Shaping a nanobody interface against a Flavobacteriales methyltransferase domain

A site that mixes aromatic, aliphatic and charged side chains poses a double problem: a binder must cover the nonpolar surface without stranding charges away from water. The target here, a methyltransferase type 12 domain-containing protein from Flavobacteriales, presents such a site to a nanobody. All structures and outcomes below come from computational prediction, not from an assay.

Target sequence: MKTVPNETNIVDYYQKQIKKHGFGAKGMDWKNEETQFLRFKTINKFIDFSNMPSILDVGCGGGGYLKYCIDHDLDLKYKGIDIVPEMVERVKKVYGTDKALIKEIKDVSENFDYVIASGTYNAKLDVDSKDWEEYVFDSIKHMFRVSNHKVILNLMTPYVDYEYDRLYYPDLNRLTSYIVKNITRNFSIDHSYELYEFTLVIYK

Starting nanobody: EVQLVESGGGLVQAGGSLRLSCAASGSDLGAESMGWYRQAPGKQRVVVASILSGGSTTYSNSVKGRFTISRDNAKNTVYLQMNSLKPEDTAVYYCWLQDFMGFGYWGQGTQVTVSS

Here is the predicted structure of the unmutated complex.
Amino acid sequence: MKTVPNETNIVDYYQKQIKKHGFGAKGMDWKNEETQFLRFKTINKFIDFSNMPSILDVGCGGGGYLKYCIDHDLDLKYKGIDIVPEMVERVKKVYGTDKALIKEIKDVSENFDYVIASGTYNAKLDVDSKDWEEYVFDSIKHMFRVSNHKVILNLMTPYVDYEYDRLYYPDLNRLTSYIVKNITRNFSIDHSYELYEFTLVIYK
Amino acid sequence: EVQLVESGGGLVQAGGSLRLSCAASGSDLGAESMGWYRQAPGKQRVVVASILSGGSTTYSNSVKGRFTISRDNAKNTVYLQMNSLKPEDTAVYYCWLQDFMGFGYWGQGTQVTVSS
Repeated sequence: MKTVPNETNIVDYYQKQIKKHGFGAKGMDWKNEETQFLRFKTINKFIDFSNMPSILDVGCGGGGYLKYCIDHDLDLKYKGIDIVPEMVERVKKVYGTDKALIKEIKDVSENFDYVIASGTYNAKLDVDSKDWEEYVFDSIKHMFRVSNHKVILNLMTPYVDYEYDRLYYPDLNRLTSYIVKNITRNFSIDHSYELYEFTLVIYK
Repeated sequence: EVQLVESGGGLVQAGGSLRLSCAASGSDLGAESMGWYRQAPGKQRVVVASILSGGSTTYSNSVKGRFTISRDNAKNTVYLQMNSLKPEDTAVYYCWLQDFMGFGYWGQGTQVTVSS
């Protein structure tokens, strides 16, 4: 099992960003607000909300996914986890003390109907790509372990015009081979929307 | 630190054209979304156009058909080609960028003045 590589540097980076910018975009009146949340909309295509599902939000940040669900009148039993204390405290302060914990996915023992990660693994910062890949693959396996129905996550696509050194671009062959060998043959990839990313869905 | 530098503003006669550019520097976390907002005197800042990392564009109704947004992902640069300019387009134009971690950044703005 792998802990977050170089955790102290990652947490320090996000603490500095929160201090400078707050917990998210500080935009004015946005005509394209729906486009800004396209990632959350894509995740929700794979979730059945008819029975108030339990959802674990891995790398929950300041609670953007929960806010999206509330704003769209979706009922869920929400729990967020993040390694950045200020993110977790924000979620607790705004949405309730029971809504988030400082925790890594490897340490989660409770099962959830759906386990999601939105953008969680995109910034590897200065971590070696091979080390980050190992961490991401192991994290997906843990997400599957605690899911009842599906794991749903966004990752950067490797099919880009330009790669940034501090972002993680998975090798799709290695990723899909890992899933088939270690988890299940039942998955899908949604590469059909206008972001440099894809959504991976792994079915129980 | 991320910085956004706008250029290309100025004074132009009605019916004329301008091309705005905005270069982002210091962003190791890329640009998921880039766009242009404008603020006319005494008004709120409003969206003009936006473009996602995958190329999808959105325009306000007031500029549709006259303005074209484009981006160069390798240079972290967004462009706004403004044709058939009207006095109503007079405003300070602000570049905007949201990185792949959700943090947003604003430029300082460039003045566009369209004389009748």

Numbering is sequential along each chain and follows no antibody scheme. Mutations are always in the binder, and each mutant is compared with the parent sequence, the best design up to that point.

1. Ser50Asp+Ser53His alters CDR2, where Ser50 has no stable partner and Ser53 lies against target Tyr196. The mutant is predicted to match the parent sequence, which is retained. Asp50 reaches target Trp30 and His53 adds target Tyr164, without evident benefit.

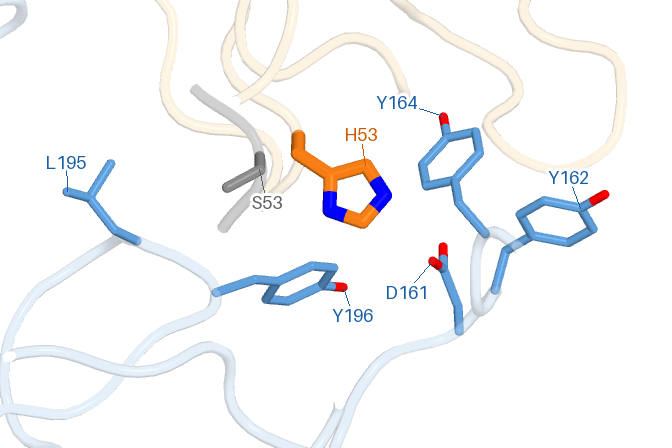
Ser53His, with the old side chain gray, the new one orange, and target residues including Tyr164 and Tyr196 blue. Only one of the repeated predictions is pictured each time, with dashes for its possible hydrogen bonds; the discussion ignores those that don't recur across predictions.

2. Ser27Trp+Leu29Phe+Gly54Pro replaces a CDR1 leucine resting on target Tyr13 and Leu167, along with Ser27 and Gly54, which graze target Tyr164 and Tyr196 respectively. The predicted grip is tighter, and all three mutations are carried forward. Phe29 adds target Leu125 and Arg166, Pro54 covers target Leu195 and Tyr196, and Trp27 finds no steady partner. Greater nonpolar burial is a plausible cause, although no mutation is isolated.

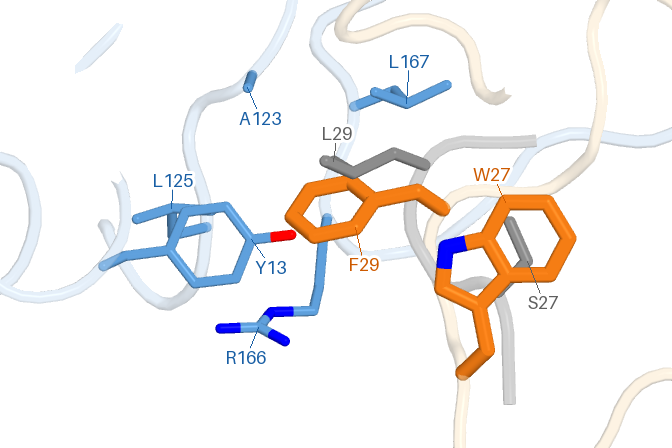
Leu29Phe and Ser27Trp near target Tyr13, Leu125, Arg166 and Leu167.

3. Glu32Lys+Ser50Gly changes a CDR1 glutamate that hydrogen-bonds to target Thr35 and pairs with target Arg39, and a serine skimming target Lys31. The computed outcome is a large loss of binding, with no reliable pose. Repulsion from Arg39 probably outweighs any attraction to nearby target Glu197, though Gly50 may contribute.

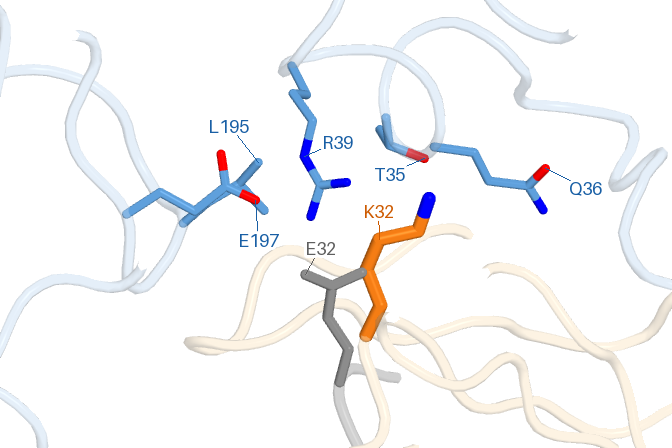
Glu32Lys near target Thr35, Arg39 and Glu197.

4. Phe29Glu+Gly30Trp replaces the ring lodged among target Tyr13, Leu125, Arg166 and Leu167, and a glycine brushing target Tyr164. Modelled binding falls far below that of the parent sequence, and placement becomes uncertain. Burying a carboxylate is likely costly, and tryptophan may crowd the loop.

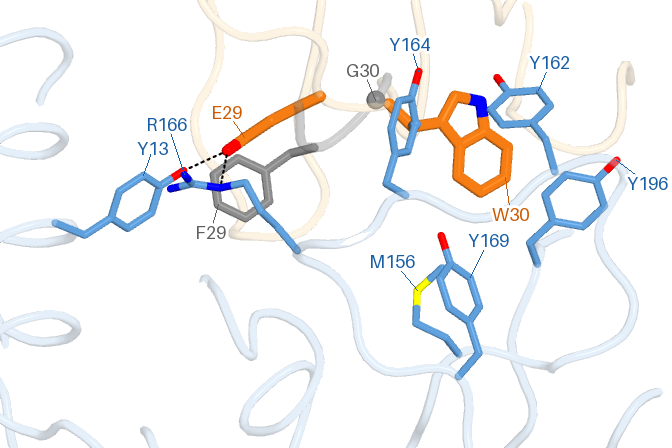
Phe29Glu+Gly30Trp near target Tyr13, Tyr164 and Arg166.

5. Ser50Thr+Thr58Ile concerns peripheral CDR2 residues: Ser50 just reaches target Lys31, and Thr58 has no regular contact. The pair is expected to leave the binder holding less tightly. Thr50 and Ile58 only graze target Trp30 and Glu34 respectively, while binder Phe100 loses target Tyr164, so the effect may be indirect.

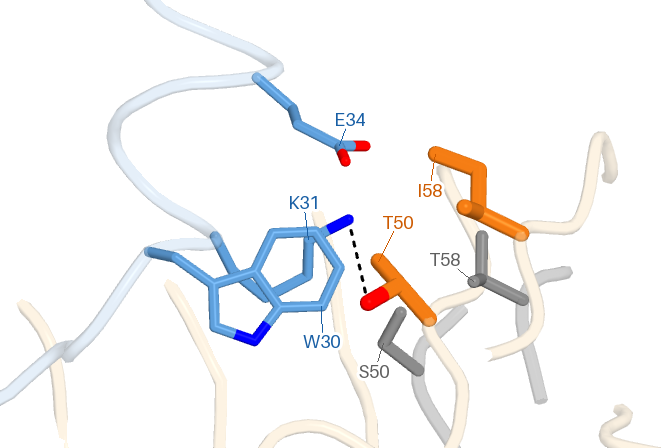
Ser50Thr+Thr58Ile near target Trp30, Lys31 and Glu34.

6. Ser53Leu+Pro54Gly+Gln98Glu alters both CDR2 residues on target Tyr196 and a CDR3 glutamine lightly touching target Ala25, Asn32 and Thr35. In the model, the combination strongly disfavors binding and yields no dependable pose. Lost proline packing or a newly buried charge could be responsible.

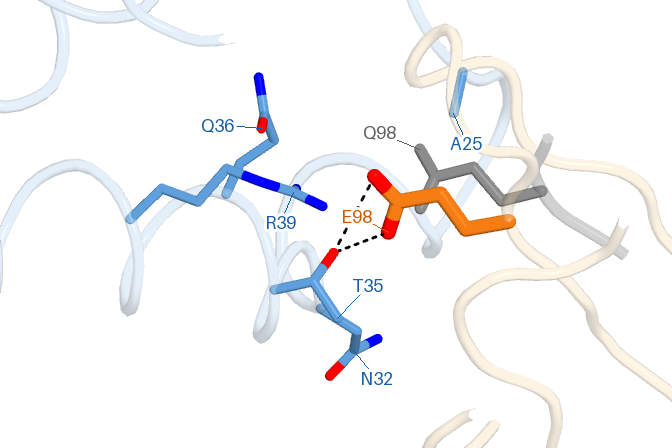
Gln98Glu near target Ala25, Asn32 and Thr35.

7. Asp28Phe+Pro54Arg+Gln98Glu changes the CDR1 aspartate paired with target Arg166, the proline on target Leu195 and Tyr196, and the same glutamine. The parent sequence is predicted to remain much the better binder, and the mutant cannot be placed reliably. Changes at 54 and 98 recur from the previous mutant, making both suspect without separating them.

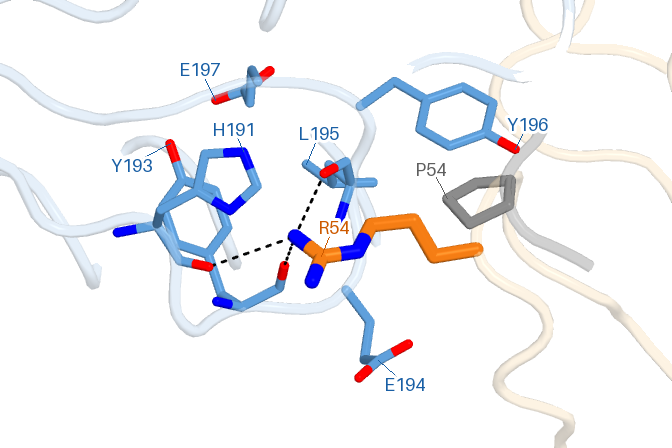
Pro54Arg near target Glu194, Leu195 and Tyr196.

8. Ser50Glu+Ser53Asp+Phe100Leu replaces the serines beside target Lys31 and Tyr196, and a CDR3 ring seated on target Met156, Tyr164 and Leu167. The predicted grip is far looser, with no trustworthy geometry. Added acids may be unwelcome near target Glu194, and leucine offers less packing surface.

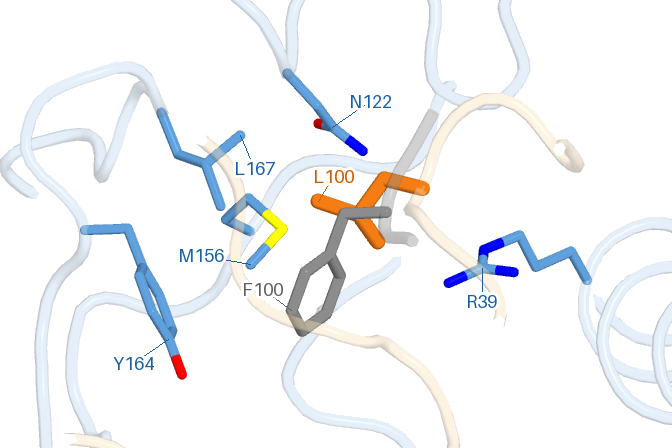
Phe100Leu near target Met156, Tyr164 and Leu167.

9. Ser53Ala+Ser56Lys changes the serine on target Tyr196 and a CDR2 serine with no lasting contact. The computed outcome is a gain in binding, and both mutations enter the parent sequence. Ala53 keeps Tyr196, which binder Phe100 now also reaches, while Lys56 forms a salt bridge with target Glu34 and lies along target Glu194. A cation plausibly suits this acidic edge, although alanine may share the credit.

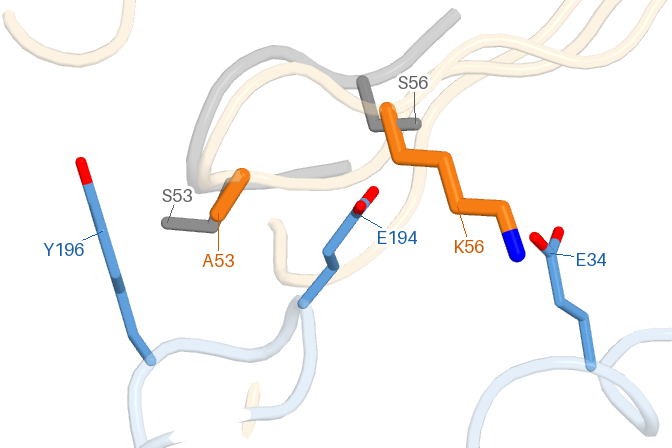
Ser53Ala+Ser56Lys near target Glu34, Glu194 and Tyr196.

10. Phe100Leu+Phe103Val+Tyr105Arg replaces three CDR3 aromatics: Phe100 on target Met156, Leu167 and Tyr196, Phe103 on target Gln17 and His21, and Tyr105 on that same histidine. Predicted binding underperforms the parent sequence. Leu100 trades Tyr196 for target Asn122, Val103 loses Gln17, and Arg105 scarcely reaches His21. The flat rings probably cover this surface more fully.

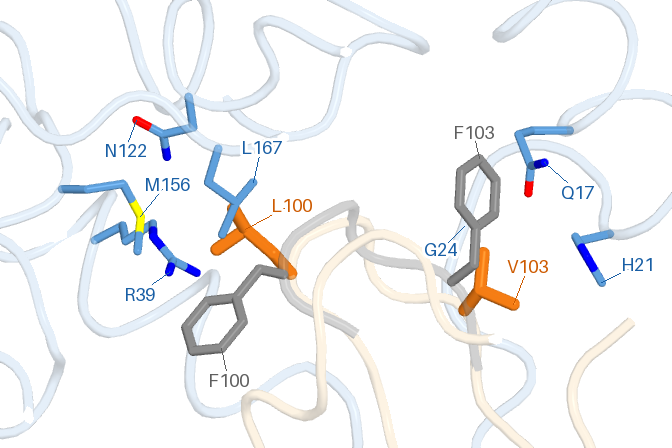
Phe100Leu and Phe103Val near target Gln17, His21, Met156 and Leu167.

11. Ala53Tyr+Thr58Pro alters the alanine against target Tyr196 and a threonine grazing target Glu34. The binder is expected to hold less tightly. Tyr53 spreads across target Glu194, Leu195 and Tyr196, but the pose shifts and binder Leu52 and Pro54 both lose Leu195. The ring may displace its neighbors, or Pro58 may distort the backbone.

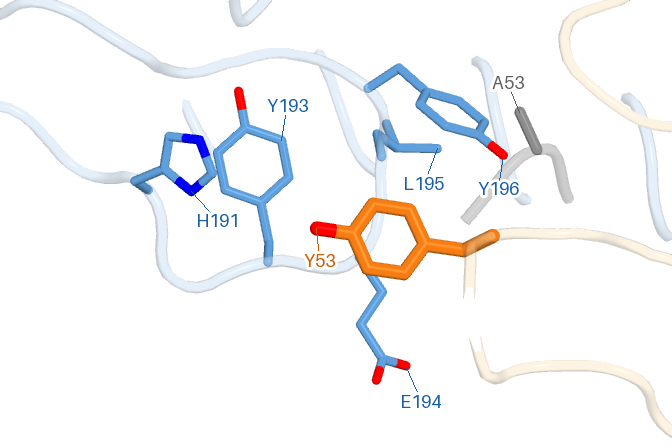
Ala53Tyr near target Glu194, Leu195 and Tyr196.

12. Asp28Phe+Phe29Leu exchanges the aspartate paired with target Arg166 and the ring on target Tyr13, Leu125, Arg166 and Leu167. In the model, the pair favors binding, and both mutations are kept. Leu29 gains target Ala123 in place of Leu167, Phe28 only brushes target Tyr164 and Arg166, and binder Trp27 settles onto Tyr13 and Arg166. This repacking of CDR1 seems to outweigh the lost salt bridge.

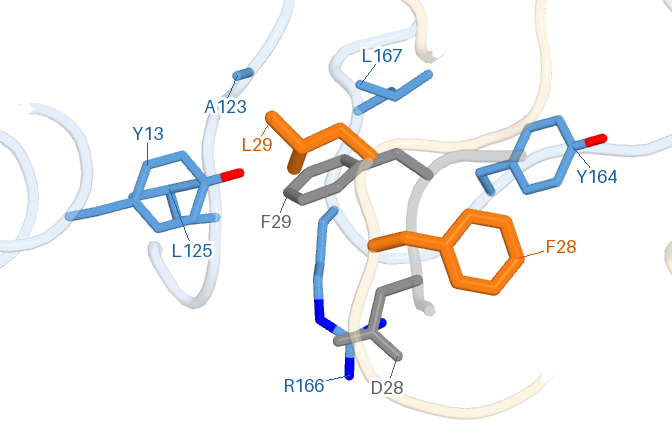
Asp28Phe+Phe29Leu near target Tyr13, Ala123, Leu125 and Arg166.

13. Trp27Tyr+Gly104Glu replaces the indole on target Tyr13, Leu125 and Arg166, and a CDR3 glycine just touching target His21. The mutant is predicted to equal the parent sequence and is not adopted. Tyr27 gives up Leu125 but hydrogen-bonds to target Asp126, as Glu104 does to target Asn32. These bonds may merely offset lost contacts, including that of binder Gln98 with Asn32.

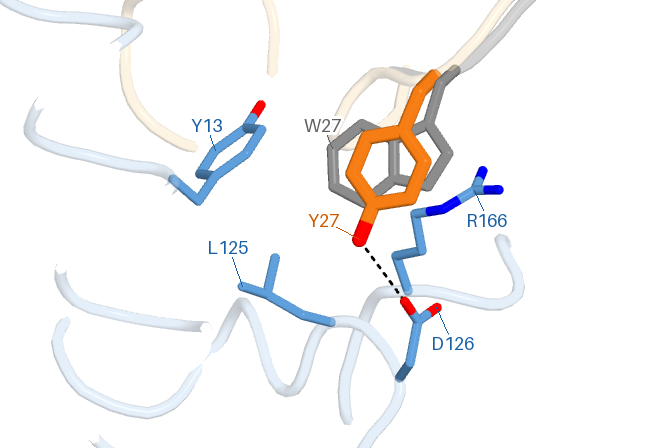
Trp27Tyr near target Tyr13, Leu125, Asp126 and Arg166.

14. Leu29Phe+Ala53Ser changes the leucine among target Tyr13, Ala123, Leu125 and Arg166, and the alanine on target Tyr196. The modelled grip is looser. Both new residues keep these partners and Phe29 adds target Leu167, while binder Tyr105 loses its hydrogen bond to target Gln17. The contacts do not clearly explain the decline.

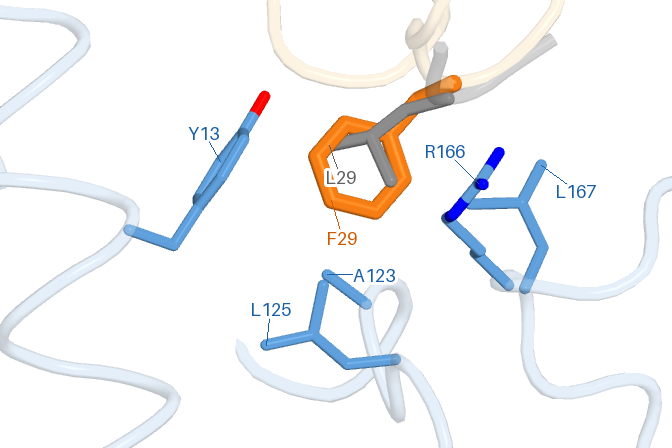
Leu29Phe near target Tyr13, Ala123, Leu125 and Leu167.

15. Leu29Arg+Pro54Ser replaces that same leucine and the proline covering target Leu195 and Tyr196. The predicted outcome is a large loss of binding, without a credible pose. Both nonpolar patches would receive polar partners, and target Arg166 may repel Arg29.

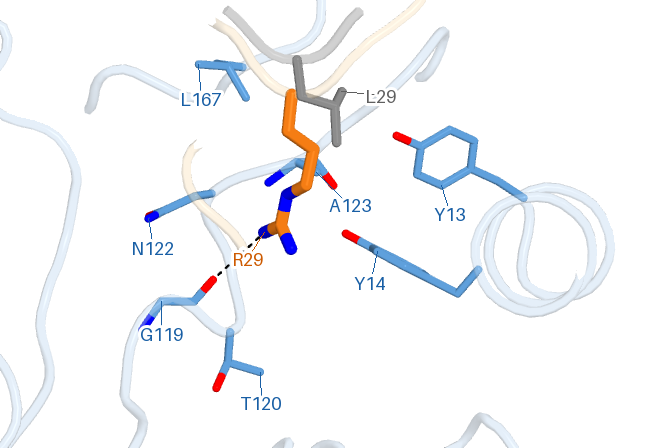
Leu29Arg near target Tyr13, Ala123 and Leu167.

16. Leu29Pro+Gly30Phe alters the leucine in the pocket by target Tyr13 and the glycine skimming target Tyr164. Computed binding falls far short of the parent sequence. Phe30 packs against target Met156, Tyr164, Leu167 and Tyr196, but Pro29 leaves the pocket and binder Met101 loses target Ala123. The new packing apparently cannot compensate for the vacancy.

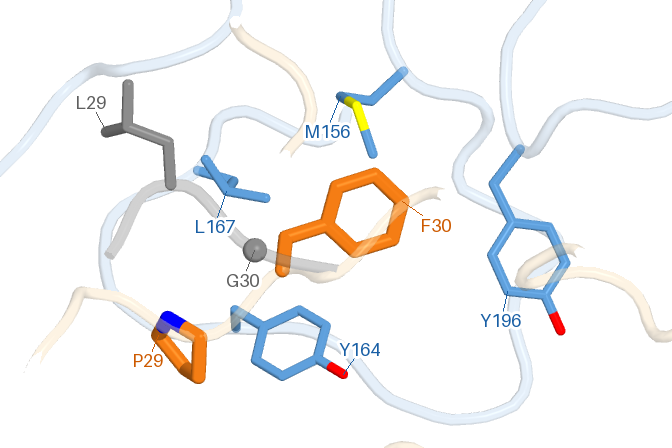
Leu29Pro+Gly30Phe, with the old binder laid onto the new pose, near target Met156, Tyr164, Leu167 and Tyr196.

17. Leu29Asn+Leu52Ser changes the pocket leucine and a CDR2 leucine in slight contact with target Thr35, Glu194 and Leu195. The binder is expected to hold far less tightly. Asn29 hydrogen-bonds to target Tyr13 and Arg166, while Ser52 only grazes Glu194. The polar bonds probably fail to repay the lost hydrophobic burial.

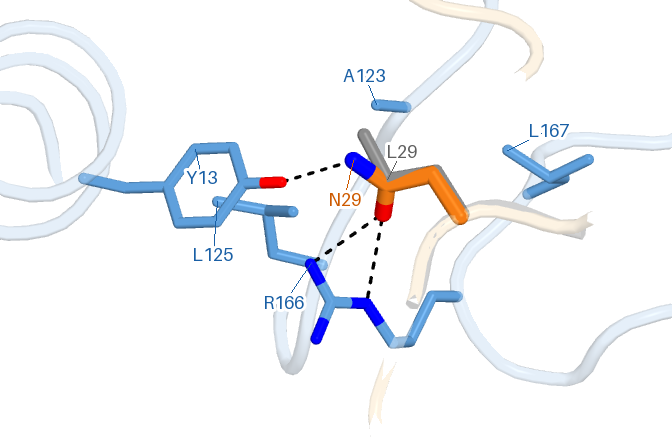
Leu29Asn near target Tyr13, Leu125 and Arg166.

The best design is mutant 12, which carries Ser27Trp+Asp28Phe+Ser53Ala+Gly54Pro+Ser56Lys relative to the starting nanobody and is predicted to bind far better than it.

Final sequence: EVQLVESGGGLVQAGGSLRLSCAASGWFLGAESMGWYRQAPGKQRVVVASILAPGKTTYSNSVKGRFTISRDNAKNTVYLQMNSLKPEDTAVYYCWLQDFMGFGYWGQGTQVTVSS

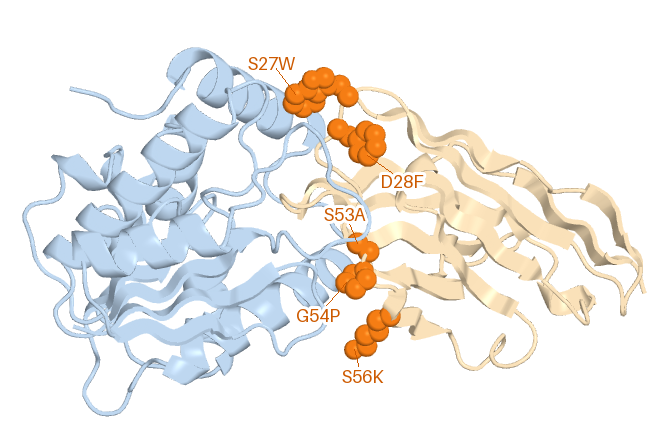
The final complex, with the target pale blue, the binder pale orange, and side chains that differ from the start as orange spheres.

The predictions favor a nonpolar interface with selected charge pairs. In CDR1, they favor a hydrophobic residue at 29, leucine in the best design, against target Tyr13, Ala123 and Leu125, with tryptophan or tyrosine at 27 and Glu32 facing target Arg39. In CDR2, they favor compact Ala53 and Pro54 on target Tyr196, and Lys56 near target Glu34 and Glu194. In CDR3, Met101 rests on target Tyr14 and Ala123, and aromatics are preferred at 100, over target Met156 and Leu167, and at 103 and 105, around target His21.

Predicted losses accompany polar residues or proline at 29, bulk at 30, charge reversal at 32, replacement of Pro54, and glutamate at 98. Because every mutant combines mutations, each of these positional preferences remains an inference.